The target is a putative transcriptional regulator from Methanomethylovorans.

Target sequence: MEQEVAIDENEIKQMCNLFKVLSSPIRLRIAYYLSKQDYCVEALVHALNEKQNLVSHHLSVMKQNGAVDSYRNSRYTYYRLKPEVSQLLNRKN

Starting minibinder sequence: SSSSSRRAAVFLLAIAFFGLMQNDDEEAQELAEFVREELREEAEEADEEDRELIEEFLELYEDAPESPSLTPEEKVRILLRIVRSR

Predicted complex (target, then binder):
Amino acid sequence: MEQEVAIDENEIKQMCNLFKVLSSPIRLRIAYYLSKQDYCVEALVHALNEKQNLVSHHLSVMKQNGAVDSYRNSRYTYYRLKPEVSQLLNRKN
Amino acid sequence: SSSSSRRAAVFLLAIAFFGLMQNDDEEAQELAEFVREELREEAEEADEEDRELIEEFLELYEDAPESPSLTPEEKVRILLRIVRSR
């Protein structure tokens, strides 16, 4: 292929890690919702129509693998895509 | 904020399409329906550039239904080329 798009090897590594983390349908759906806004666990449970312990487990996996961050706001813990993941997904050439 | 995230959402949906080409169980079919509906809605609100991106992802799915020989890195390179080239 002669189309030369300058692709950084670090970016390839980041995307491969993201693919691995998102190989689960529920984790992919979580990431999709988080790409639109931050969610607390309860809100994701409602959006996904899944059990809370399952959603919490997958959020933990995503956090351990560098896909999401968490922070507290009032009584709730919110999740978001890490900024570098969001930037990678939104980057234009 | 939410409009600036549309590209990321579309990219994530494209990842799902690429992965779903290798799955035909009921859970995968339900996810495929979710992805198709969301992509259609994103395209309706997208500008022309984003709509063209969505259409390229959908064409990729139809043109490469059998990609079990592709490594994750090869899949990533294909998706990044599409996103970066528009």

Every structure and outcome described here is computed, and none comes from a measurement.

## Positions 15, 31 and 76

What happens when the binder takes I15V in helix 1, L31H in helix 2 and V76A in helix 4? The modelled interface improves greatly, and this candidate becomes the incumbent.

Where Ile15 packs against the target's Phe19, the smaller Val15 also reaches Met15, Leu18 and Leu22. His31 keeps leucine's contact with target Pro25, adds Ser23, Ser24 and Leu28, and hydrogen-bonds to the backbone of Leu22, which a leucine side chain cannot do. Ala76 gives up target Cys16 but retains Ile12, Met15 and Phe19. Smaller side chains may let the helices settle closer while histidine anchors them, although no single substitution can take the credit.

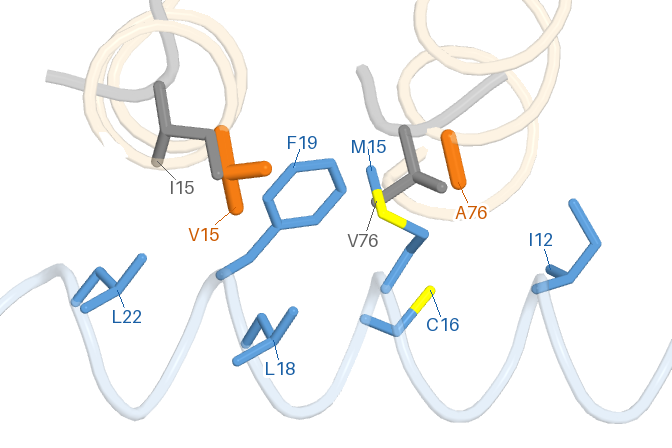
V76A and I15V are shown with old side chains in gray, new ones in orange, and target Ile12, Met15, Cys16, Leu18, Phe19 and Leu22 in blue. These views use one predicted model apiece and draw its polar contacts as dashes; some don't hold up in repeat predictions, and the text doesn't count them.

## Positions 13 and 79

How does the binder respond to L13M in helix 1 with L79T in helix 4? Predicted affinity falls sharply, so both leucines stay.

Leu13 lies against target Leu28 and Tyr32, whereas Met13 keeps only Tyr32. Thr79 still meets target Met15, but elsewhere the salt bridge from binder Glu42 to target Lys36 disappears. Methionine's flexibility could be costly, as could placing threonine, which is polar and less suited to helices, against a hydrophobic surface.

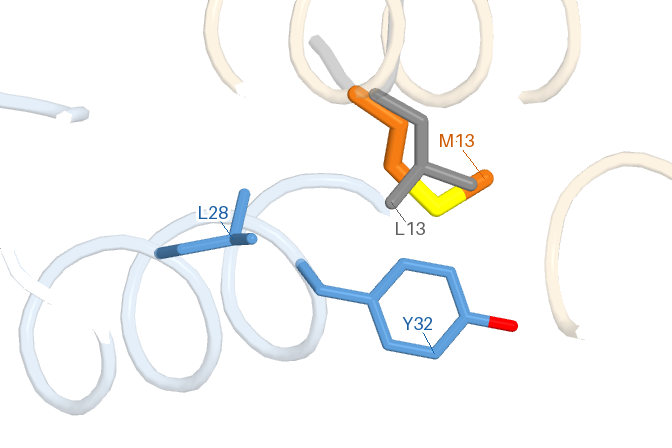
L13M is shown beside target Leu28 and Tyr32.

## Position 75

What does a charge reversal in helix 4, K75D, do? It gives a much poorer predicted binder, and the incumbent stands.

Both residues contact target Phe19, but lysine's long hydrocarbon stem probably suits an aromatic ring better than aspartate's short, charged side chain. Binder His31 also loses its hydrogen bond to target Leu22 and its contact with Ser23, suggesting that the disturbance spreads.

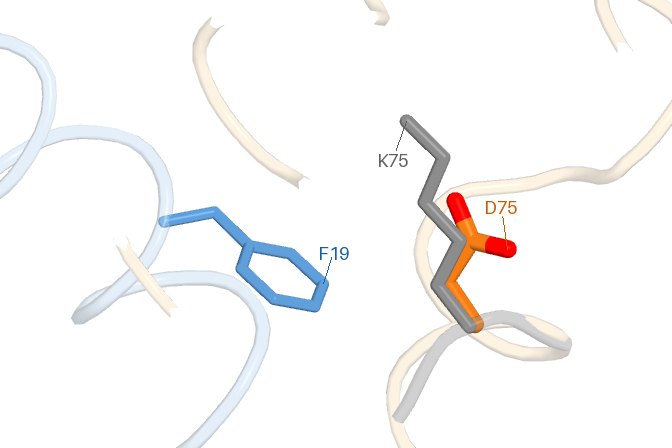
K75D appears next to target Phe19.

## Position 12

Does it matter if L12V shortens a side chain in helix 1? The candidate ranks higher, and Val12 is carried forward.

Leucine and valine both rest on target Ala31, so the contacts do not explain the gain. The smaller residue may simply fit the space more comfortably.

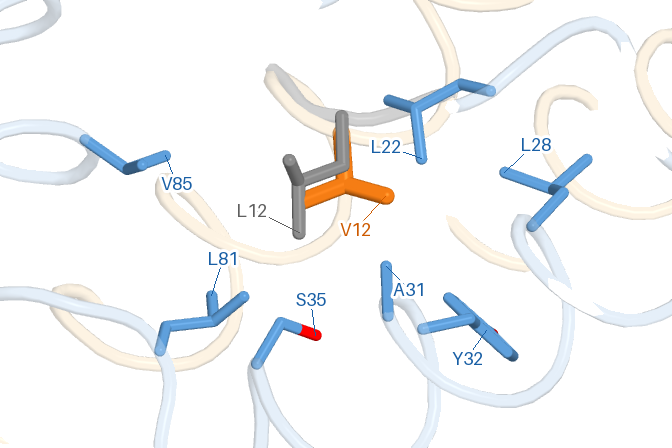
L12V is shown among target Leu22, Leu28, Ala31, Tyr32, Ser35, Leu81 and Val85.

## Positions 9, 18 and 73

What follows from A9K and F18M in helix 1, together with E73R in helix 4? This combination ranks far lower and is dropped.

The complex cannot be modelled with confidence, leaving only the old contacts as clues. Binder Ala9 sits against target Tyr32 and Lys36, Phe18 against target Phe19, and Glu73 against target Ile12 and Cys16. A lysine might crowd or repel Lys36, methionine removes an aromatic pairing, and arginine reverses a charge. Any of these could contribute.

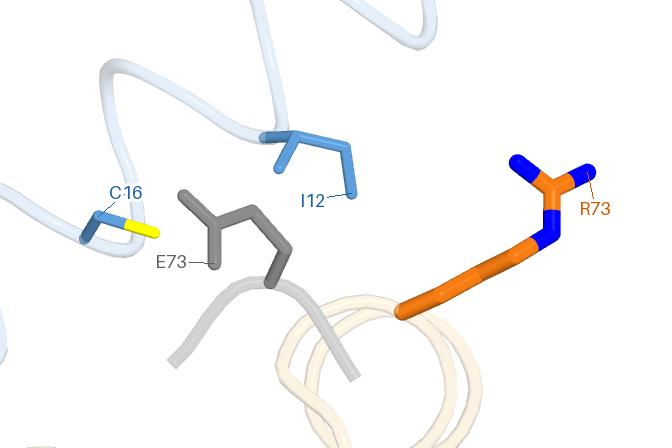
E73R is shown near target Ile12 and Cys16, with the variant superimposed on the earlier design's pose.

## Position 11

What is the effect of removing an aromatic ring from helix 1 with F11L? Predicted affinity is essentially unchanged, and the incumbent keeps Phe11.

Phenylalanine contacts target Met15, Leu88 and Leu89, while leucine holds only Leu89. Meanwhile binder Arg84 gains a contact with target Val5 and a hydrogen bond to the backbone of Arg91, which may offset the lost packing.

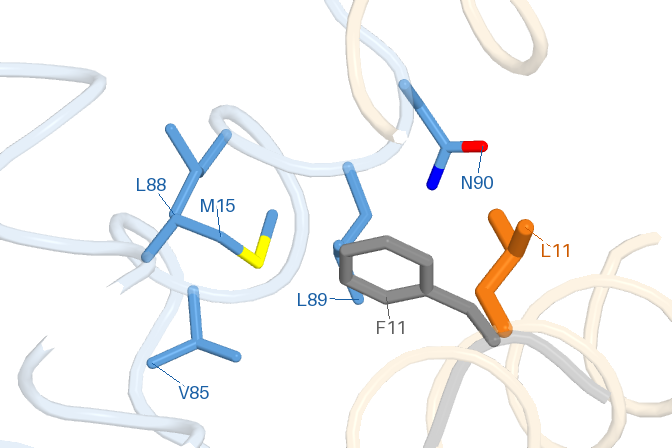
F11L is drawn with target Met15, Val85, Leu88, Leu89 and Asn90.

## Position 22

How much can a loop substitution, Q22L, change things? The modelled interface deteriorates markedly, so Gln22 remains.

Neither residue makes lasting contact with the target. Yet binder His31 loses its hold on target Leu22 and Ser23, even as binder Arg7 gains a hydrogen bond to the backbone of target Leu89. The effect seems indirect, perhaps arising from a change in the loop's shape.

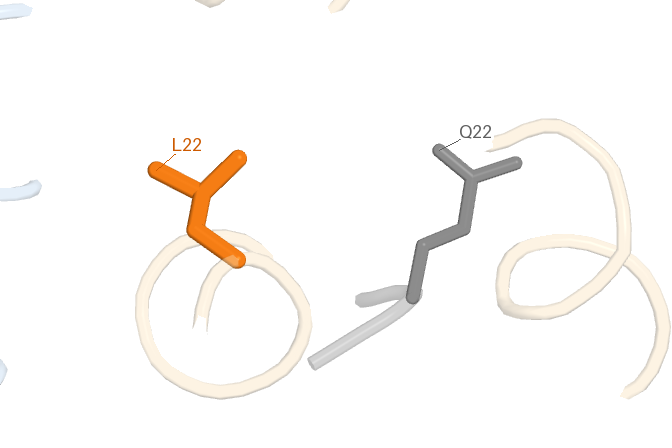
Q22L is shown with the old binder superimposed on the new pose and no target residue near enough to draw.

## Positions 8 and 9

What if two neighbouring alanines in helix 1 undergo A8K and A9G? The result is a better predicted binder, which takes over as the incumbent.

Lys8, like the alanine before it, only grazes target Ser35 and Leu89, and it now brushes Ser86 too. Gly9 trades alanine's packing against target Tyr32 and Lys36 for faint contact with those residues and Ser35. These contacts offer no clear explanation. Glycine might relieve crowding, or lysine might suit the polar rim, but their effects cannot be separated.

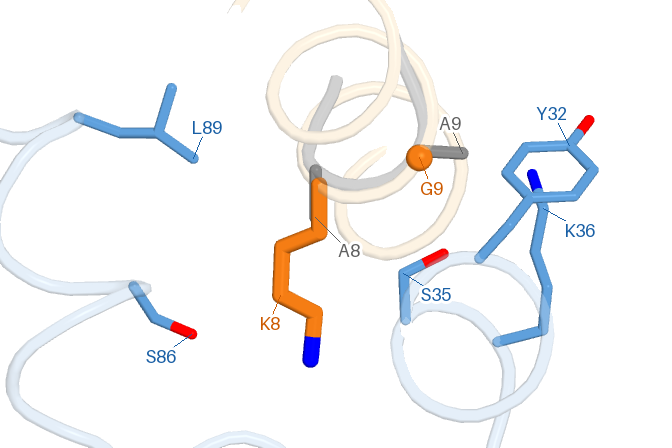
A9G and A8K appear with target Tyr32, Ser35, Lys36, Ser86 and Leu89.

## Position 83

How does V83R, near the end of helix 4, fare? Predicted affinity falls, and valine is retained.

Val83 packs against target Leu89. Arginine instead forms a salt bridge with target Glu11 and hydrogen bonds to the backbone of Leu88 and Arg91. However, binder Phe11 loses target Met15 and Leu88, and binder Arg7 loses Leu89. The new polar bonds apparently fail to repay the lost hydrophobic packing.

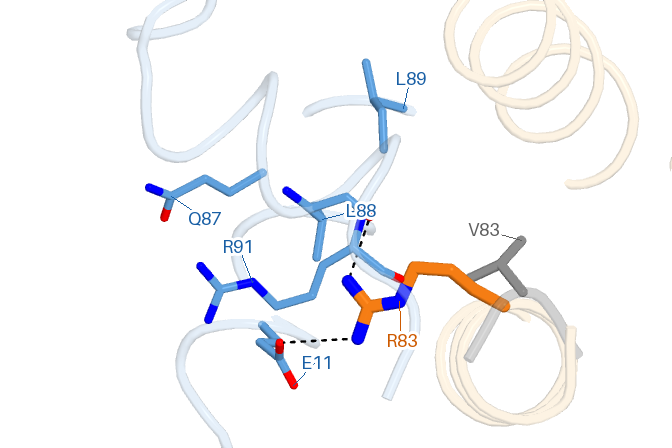
V83R is shown with target Glu11, Gln87, Leu88, Leu89 and Arg91.

## Positions 23 and 83

What happens when V83R comes with N23Y in a binder loop? The pair ranks far below the incumbent, and neither substitution is kept.

Asn23 has no stable target contact, and Tyr23 merely skims target Ser23. Arg83 now lies against target Leu89, Asn90 and Arg91 without the salt bridge. Binder Phe11 again loses target Leu88, and binder Leu13 loses target Leu28, so loosened packing along helix 1 is a plausible cause.

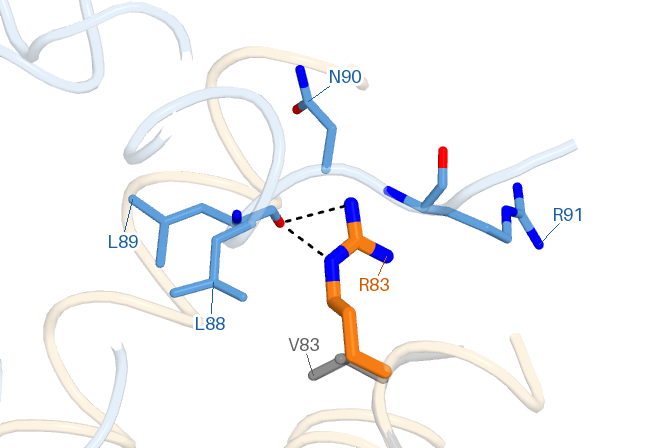
V83R is drawn beside target Leu88, Leu89, Asn90 and Arg91.

## Positions 5, 11 and 75

Where do S5Q and F11L in helix 1, plus K75Y in helix 4, leave the design? It becomes a far poorer predicted binder, and the incumbent holds.

Gln5 turns serine's glancing contact with target Lys36 into a hydrogen bond to its backbone. Leu11 again keeps only target Leu89, and Tyr75 meets target Phe19 as lysine does. The bond from binder His31 to target Leu22 is lost. Since F11L alone is neutral in an earlier incumbent, suspicion falls on the other substitutions or on the combination.

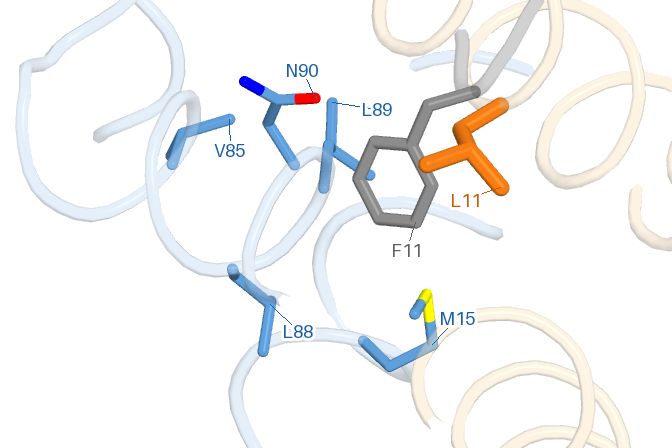
F11L appears among target Met15, Val85, Leu88, Leu89 and Asn90.

## Position 16

What does removing a methyl group from helix 1 with A16G do? The modelled interface deteriorates, so Ala16 stays.

Alanine rests on target Leu28, while glycine makes only marginal contact with Leu22 and Leu28. Binder Leu13 also loses Leu28, and binder His31 loses its hydrogen bond. The methyl group probably helps seat this patch, and glycine may also make the helix less stable.

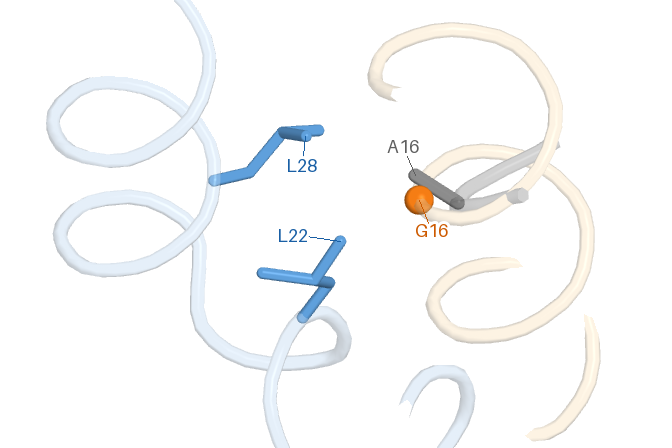
A16G is shown next to target Leu22 and Leu28.

## Positions 16, 73 and 84

What comes of A16I in helix 1 with E73V and R84Y in helix 4? Predicted affinity falls steeply, and the candidate is set aside.

No reliable binding arrangement emerges. In the incumbent, Arg84 forms a salt bridge with target Glu11 and hydrogen-bonds to the backbone of Leu88 and Asn90, a network that tyrosine could not fully reproduce. Isoleucine might also crowd target Leu28, and valine might fit poorly where Glu73 meets target Ile12 and Cys16.

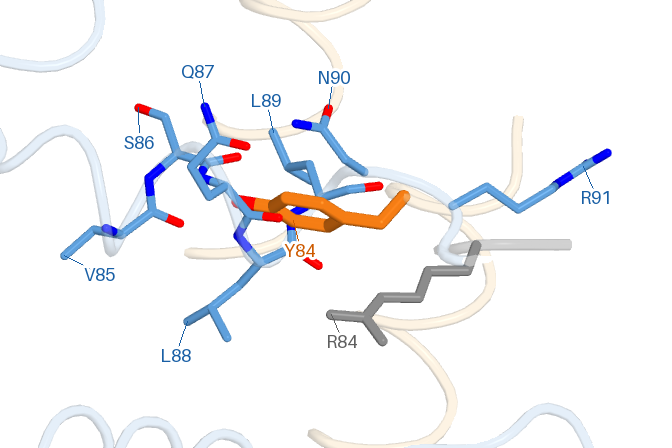
R84Y is shown with target Val85, Ser86, Gln87, Leu88, Leu89, Asn90 and Arg91, the variant being superimposed on the earlier design's pose.

## Positions 73, 75 and 83

How does helix 4 take the redistribution of charge brought by E73R, K75Q and V83D? The candidate ranks much lower and is not adopted.

Its placement on the target is too uncertain to give contacts. Aspartate would put a charge where valine meets target Leu89, glutamine would shorten the stem beside target Phe19, and arginine would add bulk near target Ile12 and Cys16. Both candidates containing E73R lack a dependable complex, but neither isolates that substitution.

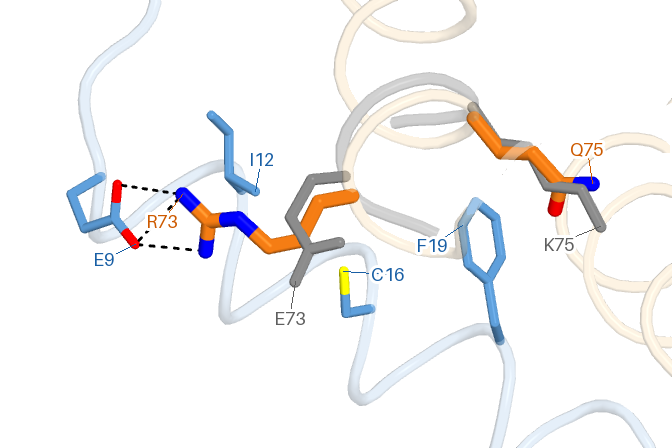
E73R and K75Q are drawn with target Glu9, Ile12, Cys16 and Phe19.

## Positions 31, 85 and 86

What if H31L restores leucine in helix 2 while S85W and R86Y make the binder's tail aromatic? Predicted affinity falls a long way, leaving the incumbent in place.

Again the new contacts cannot be assigned with confidence. Leucine cannot supply the hydrogen bond from His31 to target Leu22, which makes it a reasonable suspect. Still, binder Ser85 has no persistent contact and Arg86 only brushes target Arg91, so large aromatic groups there may carry a cost of their own.

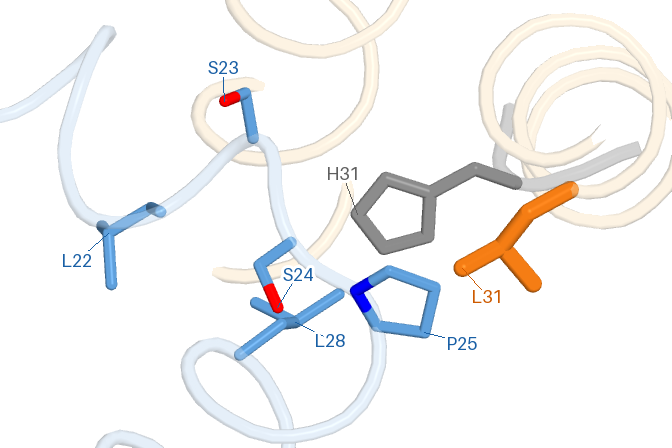
H31L appears with target Leu22, Ser23, Ser24, Pro25 and Leu28.

## Positions 72 and 83

What does helix 4 make of P72A together with V83R? This is a poorer predicted binder, and the incumbent is unchanged.

Pro72 only skims target Cys16 and Phe19, whereas Ala72 packs against Phe19. Arg83 again pairs with target Glu11 and bonds to the backbone of Leu88, while binder Phe11 loses target Met15 and Leu88. The resemblance to V83R alone suggests that arginine is the main liability.

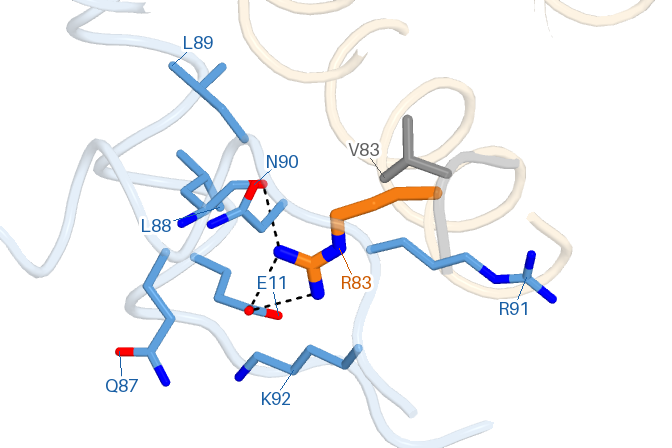
V83R is shown among target Glu11, Gln87, Leu88, Leu89, Asn90, Arg91 and Lys92.

## The design and its target

The best design overall carries A8K, A9G, L12V, I15V, L31H and V76A. It ranks far above the start, and its interface is predicted with confidence.

Its sequence: SSSSSRRKGVFVLAVAFFGLMQNDDEEAQEHAEFVREELREEAEEADEEDRELIEEFLELYEDAPESPSLTPEEKARILLRIVRSR

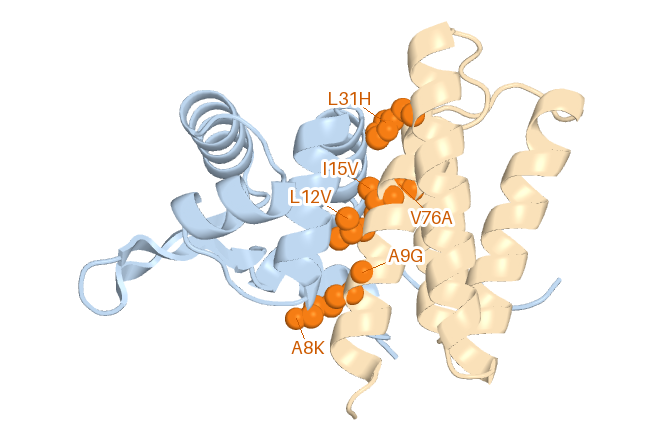
The whole final complex is shown with the target in pale blue, the binder in pale orange, and side chains that differ from the start as orange spheres.

So what does this target want? The predictions favor compact hydrophobic side chains at the centre: binder Val12 against target Ala31, Val15 against target Met15, Leu18, Phe19 and Leu22, Ala16 against target Leu28, and Ala76 against target Ile12, Met15 and Phe19. Around them, the binder's Phe11, Leu13, Phe18, Phe34, Leu79, Leu80 and Val83 extend the packing, with leucine tolerated at position 11 as a lone substitution.

The favored design also has polar anchors: binder His31 bonds to the backbone of target Leu22, Glu42 to target Tyr32 and Lys36, and Arg84 to target Glu11 and the backbone of Leu88 and Asn90. None of these anchors is tested alone.

On the binder, the predictions argue against glycine at 16, leucine at loop position 22, aspartate at 75 and arginine at 83. More broadly, they favor preserving the hydrophobic fit and the His31 hydrogen bond over adding polar bonds at their expense.